Q: The target is a HicA-like toxin, or possibly one domain of it: MTMTSASAVSRALNRAGVITATTGWNRYGVFVHRHVDGAQININGRTDEEAEKMIDRVTSELSAQGYRVNQANARTLIVRKSSRDKR

The starting design is a 90-residue minibinder: MSEYEKLIERIFEKAIRAAIKAAPGVSEEEVKKAVKEFFKKNAHLPSPYAVLHSAASNILSKFFGEDIRAKAMDATAKVMEKLMKEYFGQ

Structure prediction before any mutation:
Amino acid sequence: MTMTSASAVSRALNRAGVITATTGWNRYGVFVHRHVDGAQININGRTDEEAEKMIDRVTSELSAQGYRVNQANARTLIVRKSSRDKR
Amino acid sequence: MSEYEKLIERIFEKAIRAAIKAAPGVSEEEVKKAVKEFFKKNAHLPSPYAVLHSAASNILSKFFGEDIRAKAMDATAKVMEKLMKEYFGQ
């Protein structure tokens, strides 16, 4: 595959003012991982409220940039490039 | 759950037990119950790093208040790094 979709997603978020990381077990933040046809984003928040707000922000920003974003669980988003044809 | 998914859950159980010891005041029984529920719903995520990171984010935020979460995260991280390298070379 080309430059990884995870790198593209991370840069898209950085342009929106969201600081991202790829690894880190002991920090809060937005973590972008390689995933099939896209990226997996894990969000560590200081509080549930902060994490939920960041999930909403990340989802909104990536959707505005043409990504499909699905929430797999309370702290994880699966991000894929827009489908060629969604109908 | 598959053997792979059970291994990942066991890795997280060891990591979160270290967090409980490092940041006492958290019910081990309630945490164990929550871990089982998390992995029933999420163990199918494709990367061991990603699923364990998701587990840590979910469980630490649920049970470890802001004043103790950093200590719990540090303890979890040390165990995760060790076991991920041991079992997955990561």

A: All structures and binding effects here are model predictions, so experiments might show something different.

Q: The binder's N58, in helix 3, hydrogen-bonds to the target's N73 and lies against its R75. If we introduce N58→Q, what happens to binding?

A: Predicted binding drops sharply, and the variant cannot be placed on the target with confidence. Glutamine keeps the amide but adds a methylene, which may be too much length here. The starting design remains the reference, the best so far.

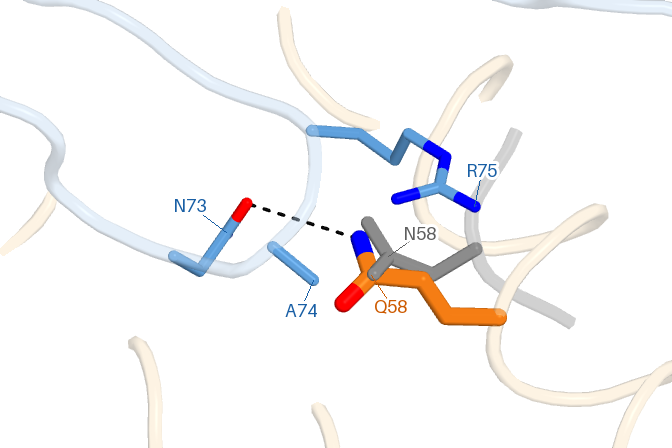
N58→Q near target N73, A74 and R75, with the old side chain gray, the new one orange and target residues blue. In every panel, a dashed line is a polar contact in that particular model; a bond that most other predictions lack is treated as absent in the text.

Q: The binder's Y49, in helix 3, rests on target T23, W25 and H33 and bonds to the G24 backbone. Its A70 grazes target Y28, and its K14 makes no lasting contact. Would K14→D, Y49→R and A70→E compromise the hold?

A: Unlikely; the predicted hold stays about the same, so the reference stands. R49 keeps only the W25 contact, E70 forms a salt bridge with target R46, and D14 stays out of the interface. Gains and losses may cancel.

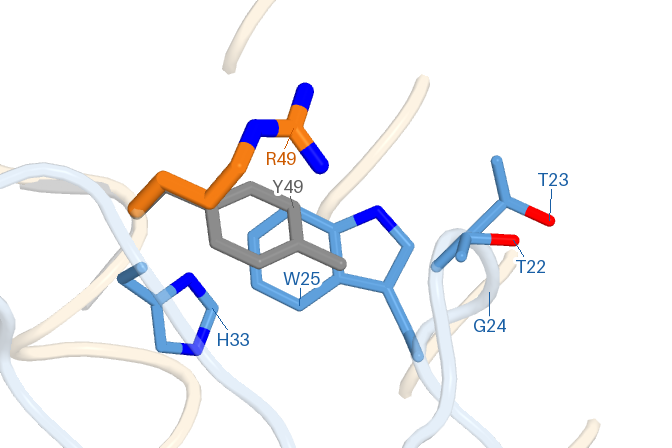
Y49→R beside target T23, G24, W25 and H33.

Q: The binder's A50 sits against target H33, with a backbone bond to Q40, while its L52 and A77 touch target W25. Would A50→L, L52→I and A77→V leave it binding any differently?

A: Yes, more weakly by prediction, with no reliable placement, so the changes are dropped. Added bulk or branching may crowd these close contacts, though no single change can be blamed.

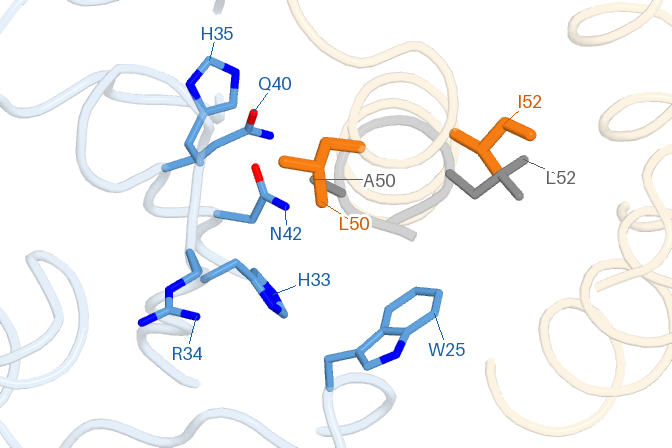
A50→L and L52→I near target W25, H33 and Q40.

Q: In helix 2, the binder's N42 touches and hydrogen-bonds to target N73. What does N42→F do to binding?

A: Predicted binding increases greatly, and this becomes the reference. F42 lies against target A72. Nearby, the binder's N58 trades its bond to target N73 for bonds to T76 and the R75 backbone. The ring probably helps this design by covering a small nonpolar patch and adjusting how helix 3 sits.

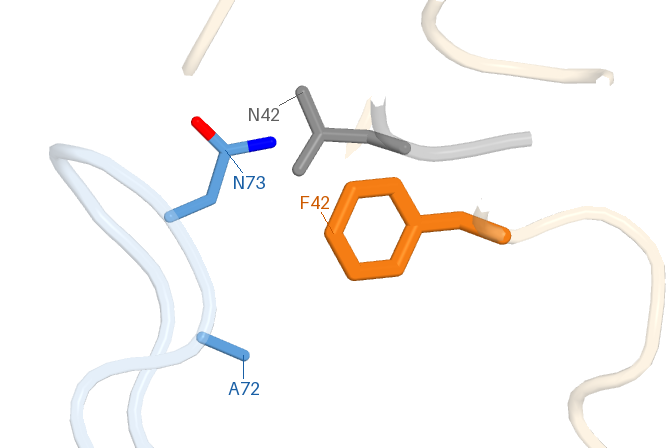
N42→F beside target A72 and N73.

Q: The binder's F42 covers target A72 and its L52 touches W25. Its loop residue E66 meets target T47 and the backbone of D48, close to that residue's negative charge. Would F42→I, L52→Y and E66→Y compromise the hold?

A: Yes, the predicted hold weakens, so the reference stays. Y52 still touches target W25 and Y66 lies on R46 and T47, but I42 hardly reaches the target. Lost packing there and at binder Y49 may outweigh removing the like charge.

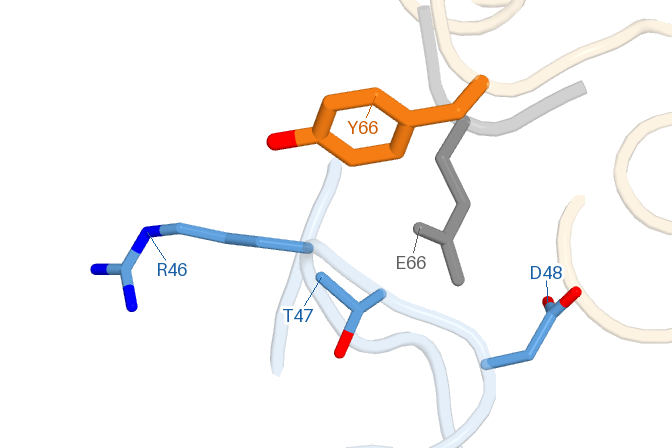
E66→Y beside target R46, T47 and D48.

Q: The binder's H53 nestles among target W25, F31, H33 and N42, bonding to N42 and the G24 backbone. Its S57 bonds to target N44, R69 pairs with D48, and D74 bonds to N26. Would H53→T, S57→W, R69→K and D74→T make a difference?

A: Yes, predicted binding is far weaker and no trustworthy complex emerges, so none is kept. Threonine may be too short for position 53, or tryptophan too large for 57, but their effects cannot be separated.

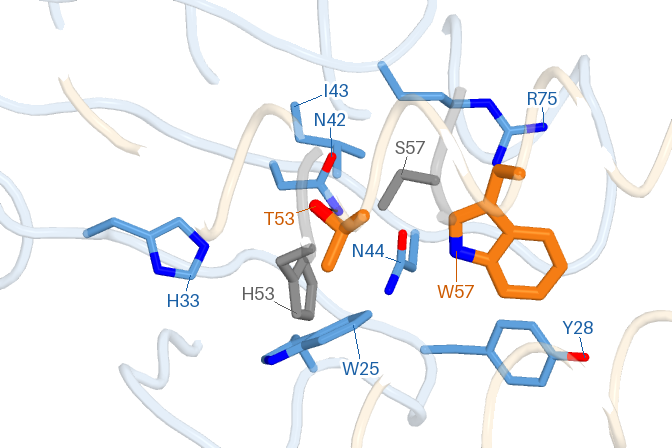
H53→T and S57→W near target W25, H33, N42 and N44.

Q: Binder H53 and S57 still make those contacts, while its E5 and A56 have no steady partner. What happens with E5→A, H53→E, A56→Q and S57→F?

A: Predicted binding increases, giving a new reference. E53 keeps the bonds to target G24 and N42 and adds one to H33. Q56 lies on target W25 and bonds to its backbone. F57 spreads over target G24, F31, N42, I43, N44 and R75, while A5 stays uninvolved. Helix 3 probably fills this surface better, though the credit belongs to the group.

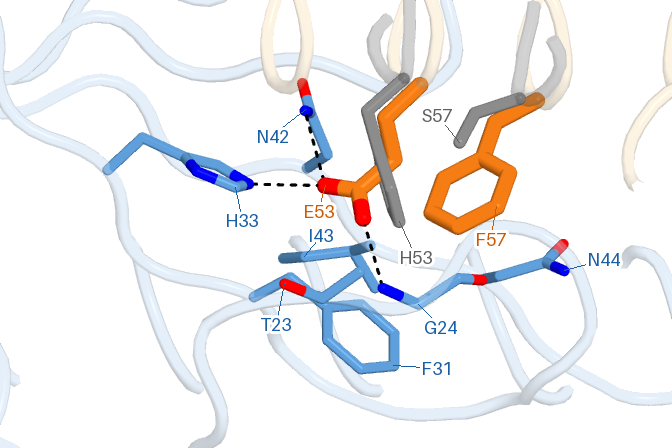
H53→E and S57→F among target G24, F31, H33, N42, I43 and N44.

Q: The binder's Q56 now touches target W25 and bonds to its backbone. Would Q56→D compromise the hold?

A: Yes, severely, according to the prediction, so Q56 stays. D56 makes no lasting contact, and binder residues 49, 50 and 54 also lose hydrogen bonds to the target. Aspartate is probably too short to reach W25, and its charge may sit badly near the binder's E53.

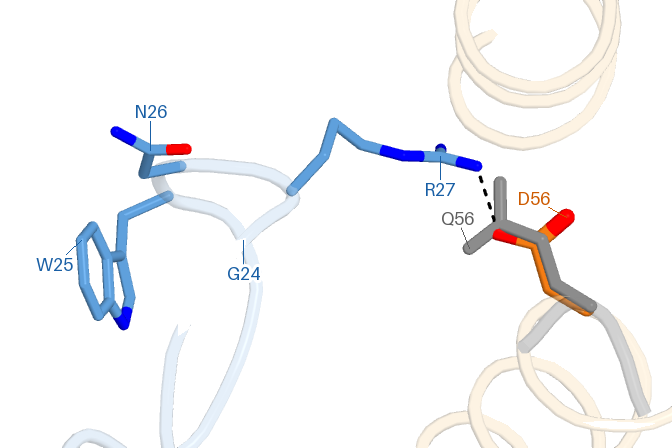
Q56→D near target G24, W25 and N26.

Q: In helix 4, the binder's M73 lies along target N26, R27 and Y28. Would M73→L leave it binding any differently?

A: No, essentially no differently in the model, and the reference stands. L73 covers the same residues, suggesting that a similarly sized nonpolar side chain suffices. The binder's Q56 loses touch with target W25 at no evident cost.

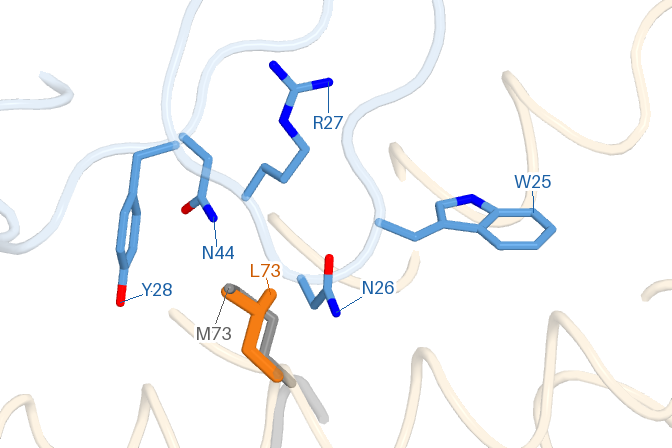
M73→L against target N26, R27 and Y28.

Q: The binder's E53 bonds to target G24, H33 and N42, its M80 and M84 touch W25, and its F38 brushes N73. What happens with F38→M, E53→V, M80→Q and M84→V?

A: Predicted binding decreases, so these are set aside. Positions 38, 80 and 84 keep their partners, but V53 only rests on target W25 and N42. Its side chain cannot hydrogen-bond, a plausible cause, although binder F42 also loses its packing.

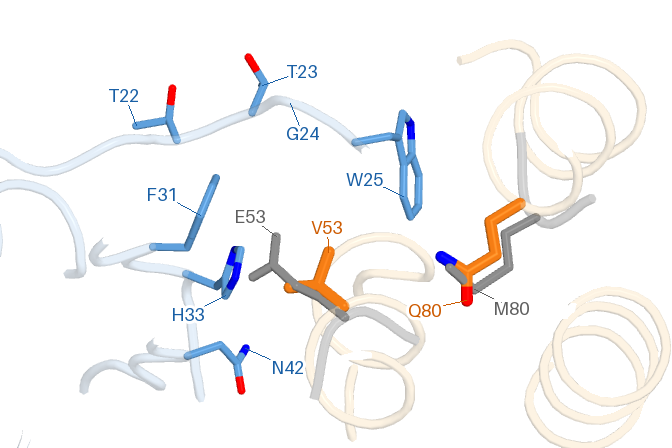
E53→V and M80→Q near target G24, W25, H33 and N42.

Q: Binder F38 skims target N73, F42 covers A72 and N73, E53 bonds to G24, H33 and N42, and F57 spans the patch around I43. Would F38→Y, F42→N, E53→H and F57→S compromise the hold?

A: Yes, the predicted loss is large, and the reference stays. Binder Y38 and N42 only skim target N73, H53 lacks the bond to H33, and S57 reaches just N44 and R75. Restoring the starting residues at 42, 53 and 57 probably undoes the earlier gains.

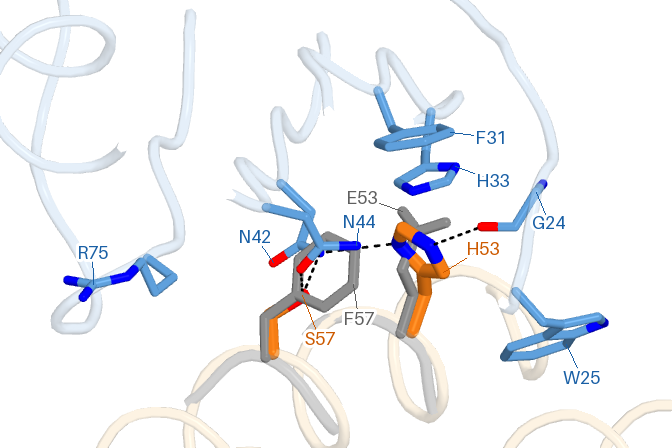
E53→H and F57→S near target F31, H33, N42, N44 and R75.

Q: The binder's loop residue P46 touches target H35, its Y49 lies on W25, and its A77 meets W25 and N26. Would P46→G, Y49→R and A77→G change binding?

A: Yes, it is predicted to bind more strongly, and this becomes the reference. R49 stays on target W25, while both glycines make only glancing contact. The binder's L45 now bonds through its backbone to target H35 and settles against Q40 and I78. Since Y49→R appeared earlier in a neutral variant, a loop freed of proline is a plausible but unproven explanation.

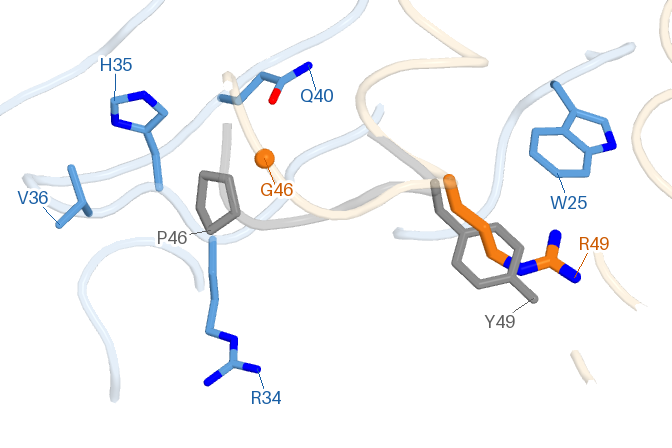
Y49→R and P46→G near target W25, H35 and Q40.

Q: Binder L45 makes those new contacts, Q56 touches target W25 and bonds to N26, and F57 covers the patch around F31 and I43. What happens with L45→H, Q56→K and F57→T?

A: Predicted binding falls steeply, so nothing carries forward. H45 keeps target H35 but leaves Q40 and I78. K56 bonds to the target's G24 and W25 backbone, and T57 to that of I43. These bonds apparently cannot offset the lost packing and binder E53's lost bonds to target H33 and N42.

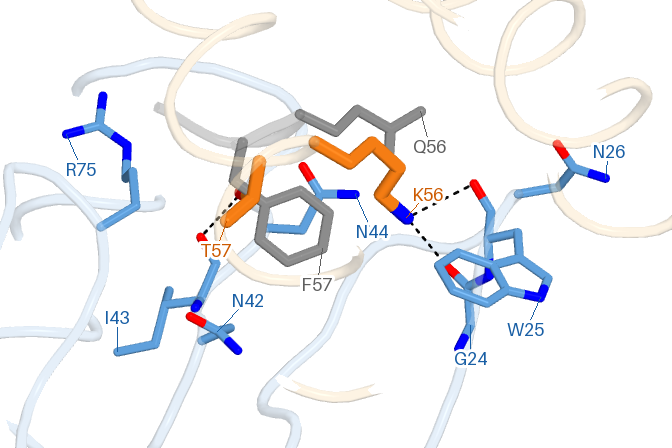
F57→T and Q56→K near target G24, W25, I43, N44 and R75.

Q: The binder's E53 bonds to target G24, W25, H33 and N42, and F57 covers the adjoining patch. Its S61 grazes target D48, A74 and R75, and D74 grazes N26. Would E53→Q, F57→N, S61→A and D74→E compromise the hold?

A: Unlikely; the computed hold is about the same, and the reference stands. Q53 preserves the bonds to target G24, H33 and N42, so a negative charge seems unnecessary. N57 bonds to target N44 and the I43 backbone, perhaps making up for the ring. A61 and E74 remain marginal.

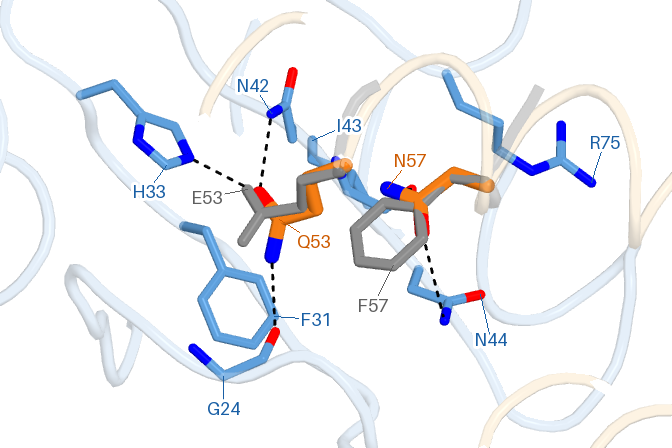
E53→Q and F57→N among target G24, H33, N42, I43 and N44.

Q: With binder E53 and F57 placed as before, and Q56 against target W25 and N26, would E53→L, Q56→W and F57→A make a difference?

A: Yes, modelled binding is much weaker, and the changes are discarded. L53 rests on target W25 and H33, W56 on W25 and N44, and A57 hardly touches anything. Nonpolar contact probably cannot replace the hydrogen bonds at 53, especially with 57 nearly empty.

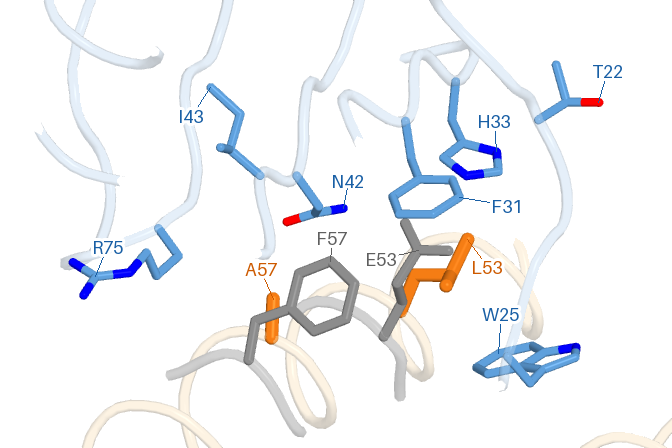
E53→L and F57→A near target W25, F31, H33, N42 and I43.

Q: The binder's E81, in helix 4, touches and hydrogen-bonds to target W25. What happens with E81→K?

A: Predicted binding stays put, as does the reference. K81 loses the bond but still lies against the tryptophan, suggesting that contact matters more here than charge.

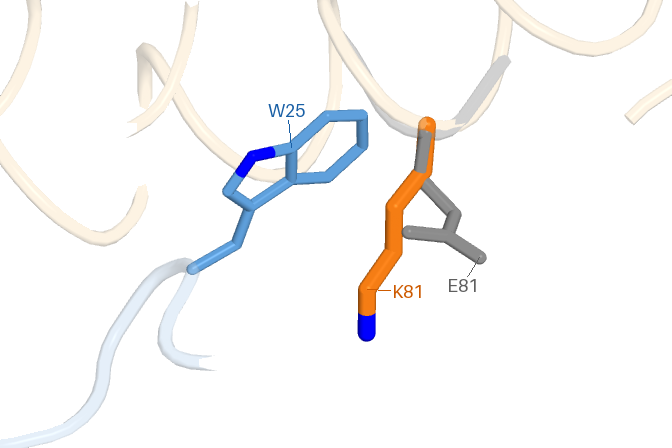
E81→K beside target W25.

Q: Binder F42 covers target A72 and N73, S61 skims D48, A74 and R75, and A70 skims Y28. Would F42→N, S61→A and A70→D compromise the hold?

A: Unlikely; the predicted hold is little changed, and the reference remains. Binder N42 bonds to target N73, A61 stays marginal, and D70 bonds to target Y28 and forms a salt bridge with R46. That may compensate for the ring, or the ring may matter less in this more developed interface.

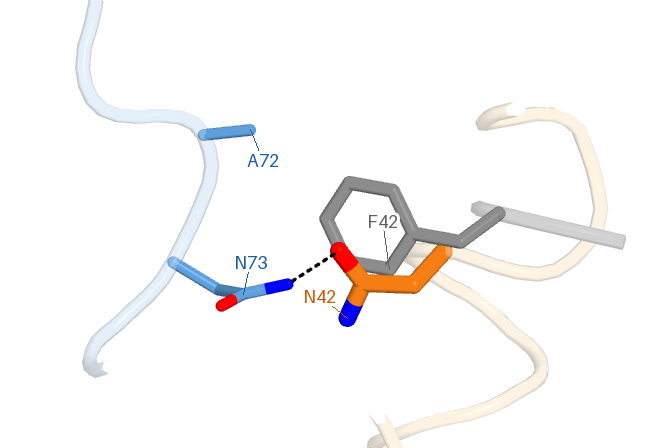
F42→N beside target A72 and N73.

Q: Would F42→W alone, at the binder position covering target A72 and N73, alter binding?

A: No, essentially not, by prediction, so F42 stays. W42 covers the same residues, and its larger ring seems to find nothing more to grip.

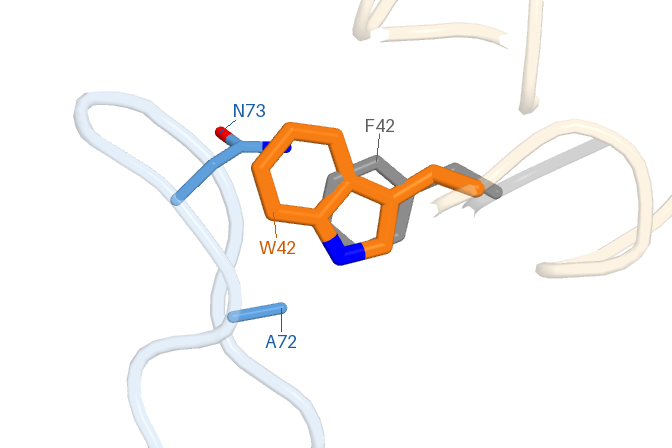
F42→W against target A72 and N73.

Q: Binder E53 bonds to target G24, W25, H33 and N42, and M73 lies along N26, R27 and Y28. Its F38 brushes target N73, and G77 brushes W25 and N26. What happens with F38→D, E53→D, M73→R and G77→S?

A: Predicted binding decreases greatly, and the reference stands. D38 gains a bond to target N73, but D53 and R73 barely reach their partners and S77 has no steady contact. Aspartate is probably too short for the bonds at 53, though the other changes may contribute.

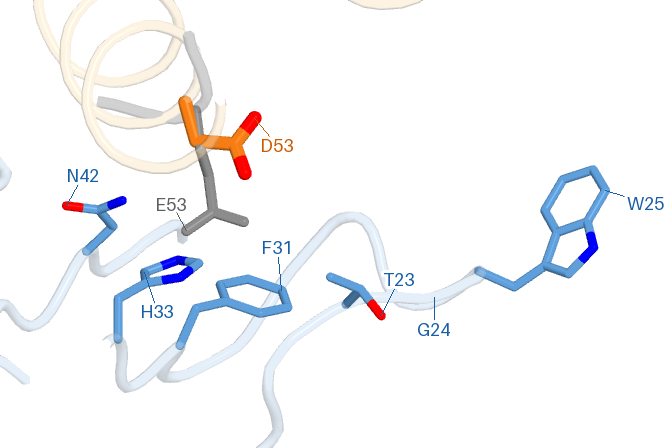
E53→D near target G24, W25, H33 and N42.

Q: Which design is best overall?

A: The one carrying E5→A, N42→F, P46→G, Y49→R, H53→E, A56→Q, S57→F and A77→G. It is predicted to bind far better than the start, with a confidently modelled interface.

Its sequence is: MSEYAKLIERIFEKAIRAAIKAAPGVSEEEVKKAVKEFFKKFAHLGSPRAVLESAQFNILSKFFGEDIRAKAMDATGKVMEKLMKEYFGQ

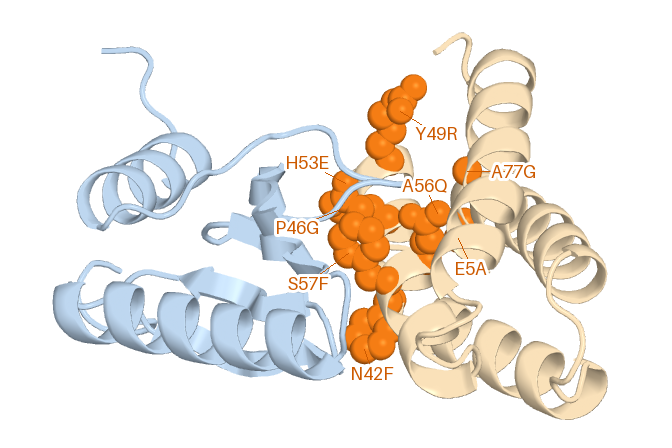
The final complex, with the target pale blue, the binder pale orange and side chains that differ from the start as orange spheres.

Q: What does this target want from a binder?

A: The predictions favor an interface centered on binder helix 3. Position 53 suits a long polar side chain, glutamate or glutamine, that bonds to target H33, N42 and the G24 backbone. Position 57 suits phenylalanine over the patch around target F31 and I43, with asparagine a possible alternative. Glutamine at 56 reaches target W25 and N26.

Binder positions 49, 52, 80, 81 and 84 surround target W25 and appear to supply mainly packing. Toward the edges, the predictions favor an aromatic residue at binder 42 over target A72, leucine at 45 beside glycine at 46, and methionine or leucine at 73 along target N26 to Y28. Variants adding a salt bridge to target R46 show no net predicted gain.

The clearest changes to avoid are aspartate at binder 56 and glutamine at 58, each very costly alone in the predictions. Changes made in groups also argue, less certainly, against short or nonpolar residues at 53, alanine, serine or threonine at 57, and extra bulk at 50 and 77.